Engineer: The target is the Streptomyces disulfide bond formation protein DsbA: MSEANPRPVLLEIWCDLQCPDCRSALEDLHALRARYGGALEIQLRHFPLEKHKYAFAAAQAAEEAAVQGRAWPYVEALLARVEELASRGEDVLVETARDLGLDAGELETSLIDGRHILVVDTDQAEGKAMRIAGTPTYVVGGQVLDGSKSQEGLRERIEQAVDGLLGRGPGA

The starting design is an 84-residue minibinder: RRRRYRRRRLRRRQGVEVPGEVREILRERFYVQPDDTLEAFEDDGDTYYRLRKRSRRGNIFEQIFEIDDRGRIIPISLDIYENQ

How does it sit?

Analyst: Every structure and binding outcome here is a computed prediction, not a measurement. The binder lays its strands across a target helix, with Phe61, Gln63, Phe65, Ile73, Leu78 and Ile80 covering the target's Leu118, Asp121, Thr122, Ala125 and Glu126. On one side, binder Arg29, Phe30 and Tyr31 meet the target's Asp113, Arg115 and His116. On the other, binder loop residue Arg57 forms salt bridges with target Glu12 and Glu126.

Engineer: Take p.Asn59Met with p.Ile80Val, on neighbouring strands. Asn59 grazes target Glu126, and Ile80 rests on target Ala125. Does the modelled complex tighten or loosen?

Analyst: It tightens, making this the baseline. Met59 lies against target Glu126 and Ala129, while Val80 only skims the helix and binder Ser55 loses its hydrogen bond to Glu126. Methionine's reach may help, but neither change is tested alone.

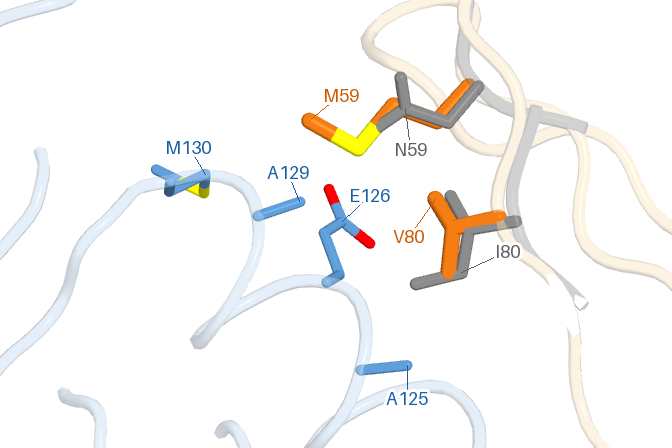
Changes p.Asn59Met and p.Ile80Val near target Ala125, Glu126 and Ala129, with old side chains gray, new ones orange and target residues blue. The close-ups each come from a single predicted structure, whose polar contacts are dashed; some don't hold up in repeat predictions, and the text doesn't count them.

Engineer: Evaluate p.Phe30Gln with p.Leu78Gln. Helix residue Phe30 leans on target Arg115, and Leu78 on target Asp121 and Ala125.

Analyst: Predicted affinity falls sharply. No reliable pose emerges, so any cost of losing two hydrophobic side chains is only an inference.

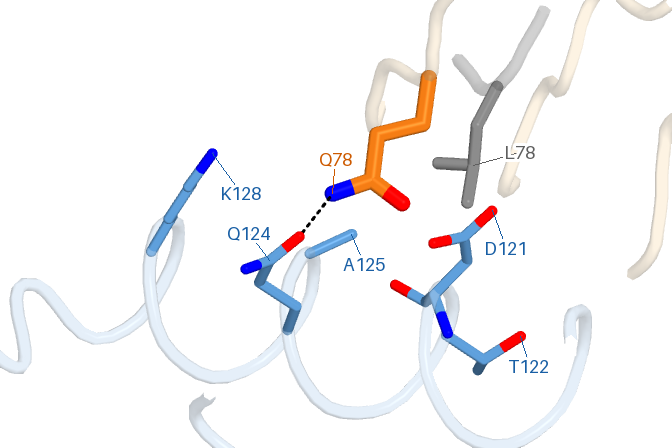
Change p.Leu78Gln near target Asp121, Thr122 and Ala125.

Engineer: Loop residue Tyr31 touches target Val67 and His116, and Phe61 spans target Thr122, Ala125 and Glu126. Would p.Tyr31Trp with p.Phe61Ala hurt?

Analyst: Yes, it's predicted to hurt badly, leaving no trustworthy placement. Alanine removes a broad ring and tryptophan may crowd its site; either could be responsible.

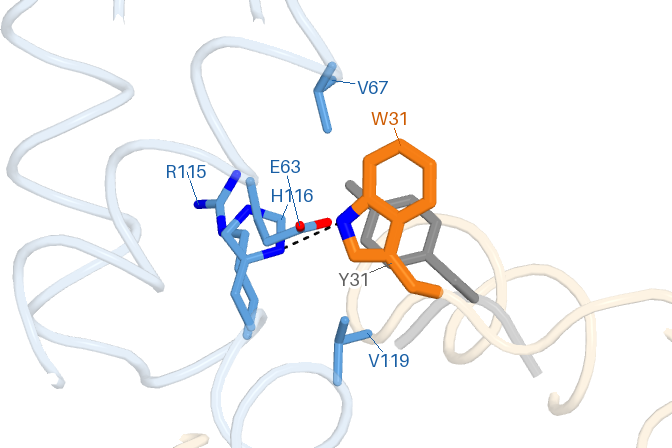
Change p.Tyr31Trp near target Val67, Arg115 and His116.

Engineer: Is binding gained or reduced with p.Phe30Tyr and p.Phe61Leu, replacing the rings on target Arg115 and the helix face?

Analyst: Reduced, in the model. Tyr30 still meets Arg115, while Leu61 keeps target Thr122 and Glu126 but misses Ala125. Leucine may cover too little, though the added hydroxyl could also matter.

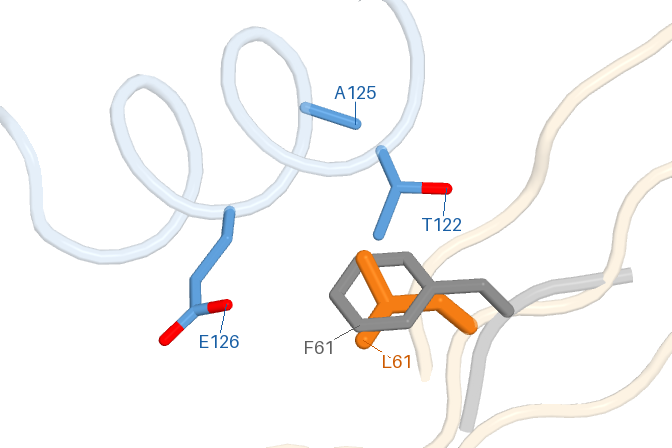
Change p.Phe61Leu near target Thr122, Ala125 and Glu126.

Engineer: Judge p.Ser55Thr with p.Leu78Thr. Strand residue Ser55 brushes target Glu126, and Leu78 covers target Asp121 and Ala125. Does binding drop?

Analyst: Yes, the prediction drops steeply. Thr55 touches target Thr122 and hydrogen-bonds to Glu126, but Thr78 hardly reaches Ala125. Binder Arg29 and Arg57 lose their salt bridges to target Asp113 and Glu126, suggesting a wider shift in fit.

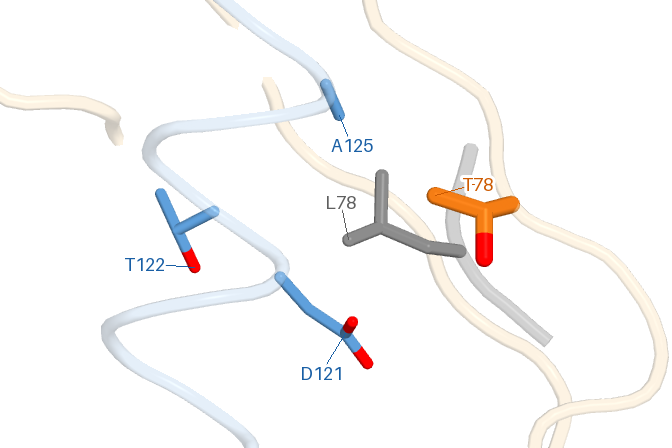
Change p.Leu78Thr near target Asp121, Thr122 and Ala125.

Engineer: Strand residue Gln63 hydrogen-bonds to target Thr122 and the backbone of target Leu118. Does p.Gln63Ile, with p.Leu78His beside target Asp121, tighten or loosen the complex?

Analyst: The modelled complex loosens greatly, with no dependable pose. Isoleucine's side chain cannot make those hydrogen bonds, a plausible cost, though histidine may contribute.

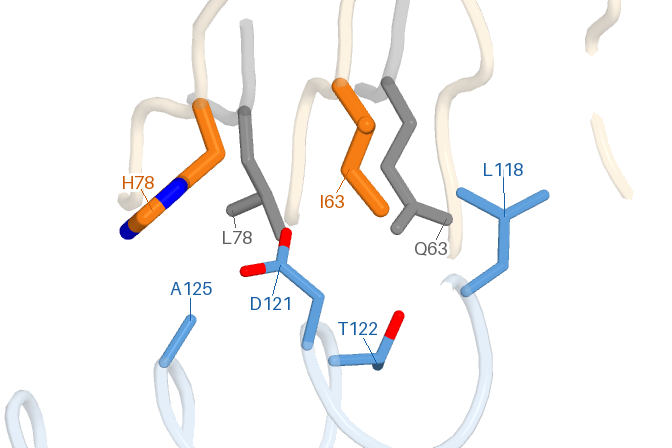
Changes p.Gln63Ile and p.Leu78His near target Leu118, Asp121, Thr122 and Ala125.

Engineer: Evaluate p.Arg29Leu with p.Arg57Gln. Arg29 pairs with target Asp113; Arg57 pairs with target Glu12 and Glu126 and touches Met130.

Analyst: Expected affinity decreases. Leu29 settles against target Arg115, which binder Phe30 no longer touches, and Gln57 only grazes arginine's former partners. Salt bridges disappear at both sites with little to replace them, probably explaining the decline.

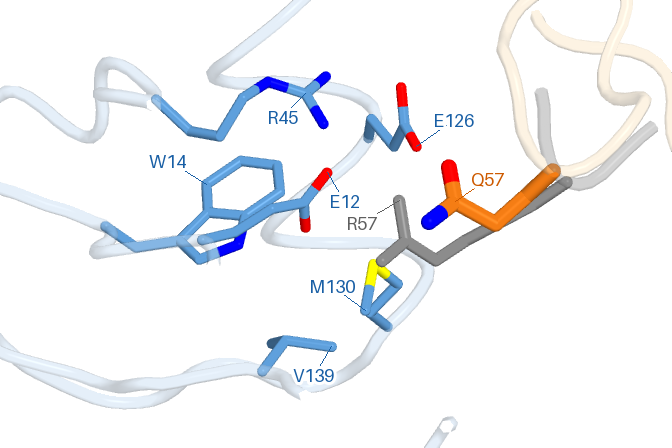
Change p.Arg57Gln near target Glu12, Glu126 and Met130.

Engineer: Would p.Arg29Ala, p.Arg56Gln, p.Phe61Leu and p.Val80Glu hurt? The arginines pair with target Asp113 and Glu12 respectively, Phe61 covers the helix, and Val80 skims target Ala125 and Ala129.

Analyst: Yes, severely, by prediction, and no convincing pose remains. Lost salt bridges, a missing ring and a charge beside alanines are all possible causes.

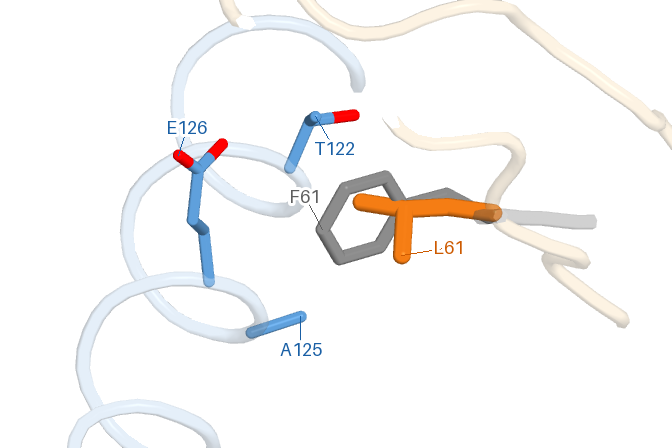
Change p.Phe61Leu beside target Thr122, Ala125 and Glu126.

Engineer: Strand residue Ile73 makes a backbone-to-backbone hydrogen bond with target Asp113 and touches Gly114 and Leu118. Is binding gained or reduced with p.Ile73Leu?

Analyst: Gained, in the model, and this becomes the baseline. Leu73 keeps those contacts and adds target Ile117, while binder Arg56 gains a hydrogen bond to target Gln43. Branching farther from the backbone seems to suit this hydrophobic patch.

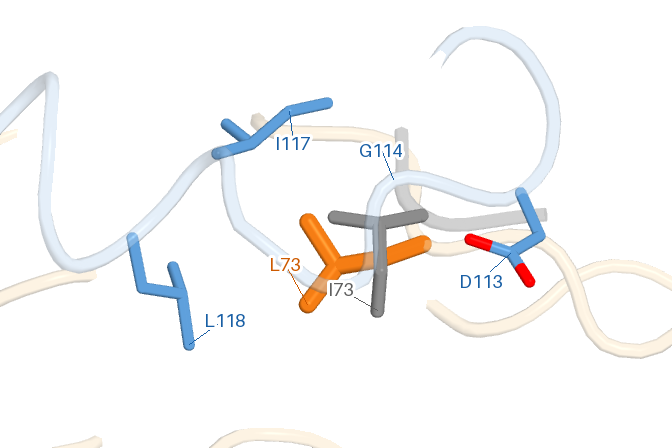
Change p.Ile73Leu near target Asp113, Gly114, Ile117 and Leu118.

Engineer: Judge p.Val22Glu with p.Pro75Leu. Helix residue Val22 has no lasting target contact, and strand residue Pro75 touches target Ile117. Does binding drop?

Analyst: No, predicted binding climbs, and both carry forward. Leu75 reaches target Ile117 and Asp121, while Glu22 has no steady partner. Binder Lys53 and Gln63 gain hydrogen bonds to the target's Leu118 backbone and Asp121, respectively. Leucine's extra coverage is a likely contributor, though it isn't isolated.

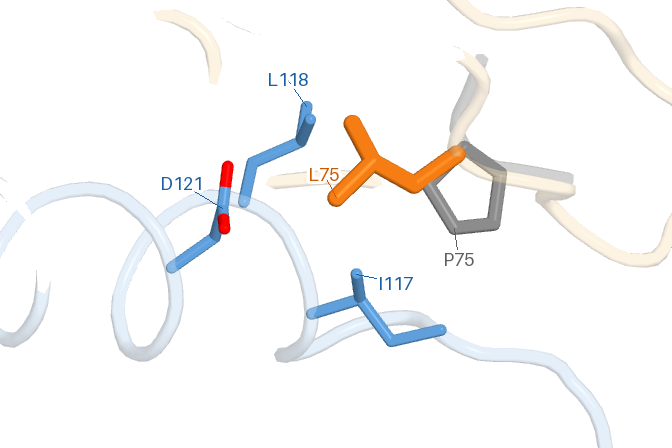
Change p.Pro75Leu near target Ile117, Leu118 and Asp121.

Engineer: With Leu75 on target Ile117 and Asp121, does p.Leu75Ile tighten or loosen the complex?

Analyst: It loosens the modelled complex. Ile75 retains only Ile117, and binder Leu73 loses target Gly114. The two side chains are equally large, so shape probably matters.

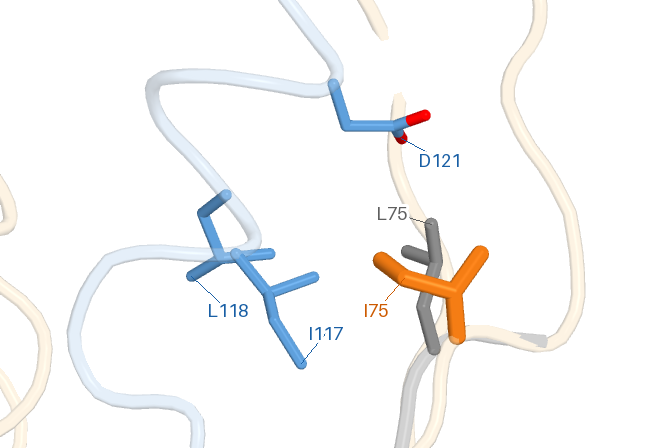
Change p.Leu75Ile near target Ile117, Leu118 and Asp121.

Engineer: Evaluate p.Arg57Tyr. Arg57 bridges target Glu12 and Glu126 and touches Met130, but sits near the target's positive Arg45.

Analyst: There's no discernible effect on predicted affinity, so the baseline stays. Tyr57 hydrogen-bonds to Glu12 and lies against Met130 and target Val139. Ring packing and relief from charge repulsion may offset the lost salt bridges.

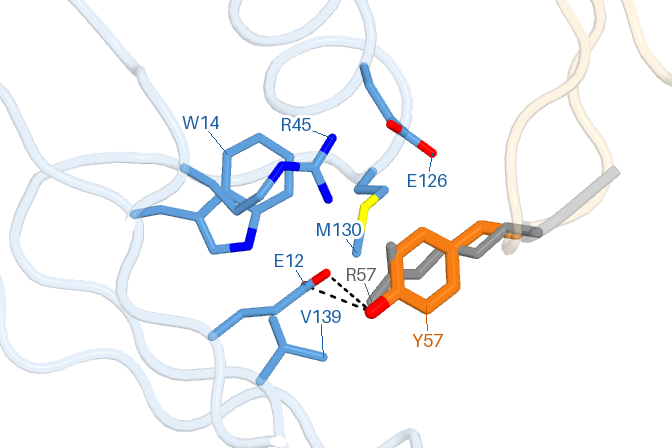
Change p.Arg57Tyr near target Glu12, Arg45, Met130 and Val139.

Engineer: Would p.Arg57His, p.Met59Val, p.Gln63Asp and p.Leu78His hurt? Arg57 has those salt bridges, Met59 covers target Glu126 and Ala129, Gln63 bonds to target Leu118, Asp121 and Thr122, and Leu78 touches Asp121 and Ala125.

Analyst: Yes, it's predicted to hurt. His57 keeps only Met130, and Val59 only Ala129. Asp63 loses glutamine's hydrogen bonds and puts a negative charge near Asp121. His78 does hydrogen-bond to Asp121, apparently too little compensation.

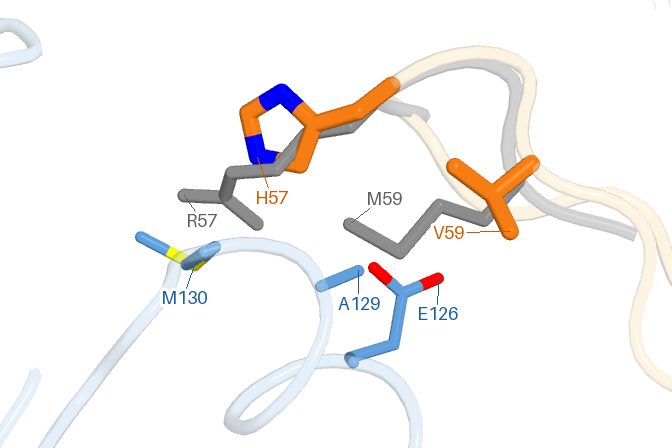
Changes p.Arg57His and p.Met59Val near target Glu126, Ala129 and Met130, with the old binder laid onto the new pose.

Engineer: Is binding gained or reduced with p.Gly20Pro, p.Arg57Tyr, p.Met59Asn and p.Leu78Thr? Helix residue Gly20 has no steady target contact; the others sit as just described.

Analyst: Gained, by prediction, and all four enter the baseline. Tyr57, Asn59 and Thr78 hydrogen-bond to target Glu12, Glu126 and Asp121 respectively, while Pro20 finds no regular partner. Binder Ser55 also bonds to Glu126, and binder Glu82 pairs with target Arg131. This polar network may explain it, but no single change earns the credit. Thr78 lacked its Asp121 bond in the earlier step, so context seems important.

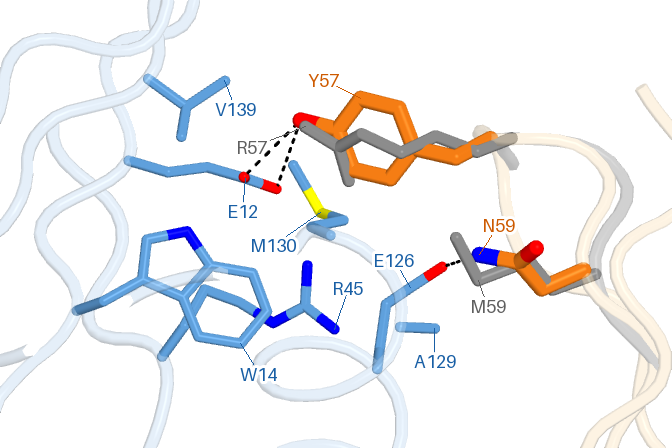
Changes p.Arg57Tyr and p.Met59Asn near target Glu12, Glu126, Ala129 and Met130.

Engineer: Judge p.Lys53Glu with p.Leu75Val. Strand residue Lys53 hydrogen-bonds to target Thr122 and the Leu118 backbone, and Leu75 covers target Ile117 and Asp121. Does binding drop?

Analyst: Yes, it drops in the model. Glu53 keeps only the Thr122 bond, since a carboxylate cannot donate to a backbone carbonyl. Val75 misses Asp121, as isoleucine did. Both losses may count.

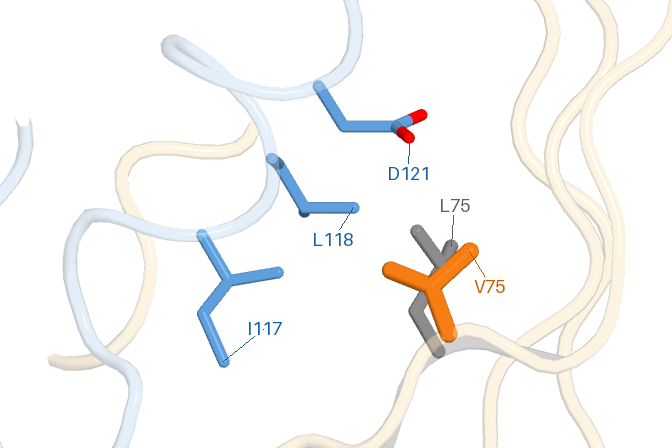
Change p.Leu75Val near target Ile117, Leu118 and Asp121.

Engineer: Tyr57 touches target Glu12, Glu126 and Met130, and Phe61 spans target Thr122, Ala125 and Glu126. Does p.Tyr57Arg with p.Phe61Gln tighten or loosen the complex?

Analyst: The computed complex loosens. Arg57 touches Met130 without recovering its salt bridges, Gln61 holds only Thr122, and binder Asn59 loses its Glu126 bond. Removing both rings probably leaves this end poorly supported.

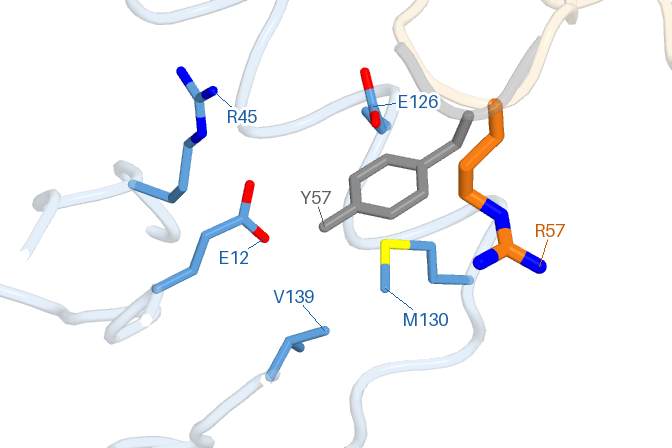
Change p.Tyr57Arg near target Glu12, Glu126 and Met130.

Engineer: Which design comes out best?

Analyst: The one carrying p.Gly20Pro, p.Val22Glu, p.Arg57Tyr, p.Ile73Leu, p.Pro75Leu, p.Leu78Thr and p.Ile80Val, with position 59 back to asparagine. It is predicted to bind far better than the start, with a confidently modelled interface. Its sequence is: RRRRYRRRRLRRRQGVEVPPEEREILRERFYVQPDDTLEAFEDDGDTYYRLRKRSRYGNIFEQIFEIDDRGRLILISTDVYENQ

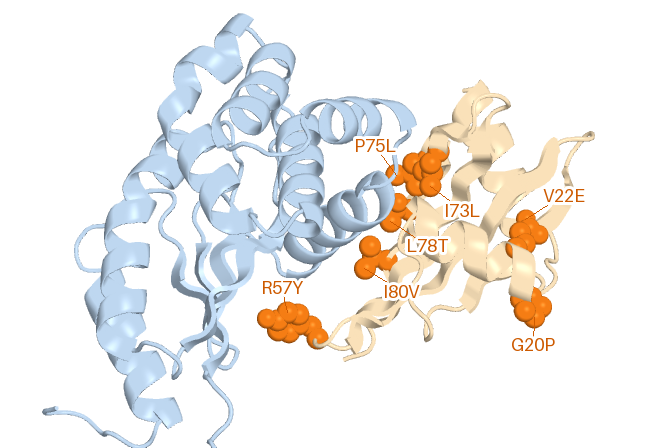
The whole final complex, with the target pale blue, the binder pale orange and side chains that differ from the start as orange spheres.

Engineer: What does this target want from a binder?

Analyst: The predictions favor close coverage of the target helix from Ile117 to Met130. Leucine beats isoleucine at binder positions 73 and 75, beside target Ile117, and those are the cleanest comparisons. They also favor keeping Phe61 over target Thr122 and Ala125, and Phe30 and Tyr31 near target Arg115 and His116, although those were only changed alongside other residues.

Around that packing, they favor hydrogen-bond donors: binder Lys53 and Gln63 for the target's Leu118 backbone and Thr122, Ser55 and Asn59 for target Glu126, and Thr78, in the right context, for target Asp121. Binder position 57 suits tyrosine or arginine, long enough to reach both target Glu12 and Met130. On the more tentative evidence of combined changes, avoid shrinking Phe61, shortening Leu75, or placing acidic side chains at 53 and 63, close to the target's backbone carbonyl and Asp121.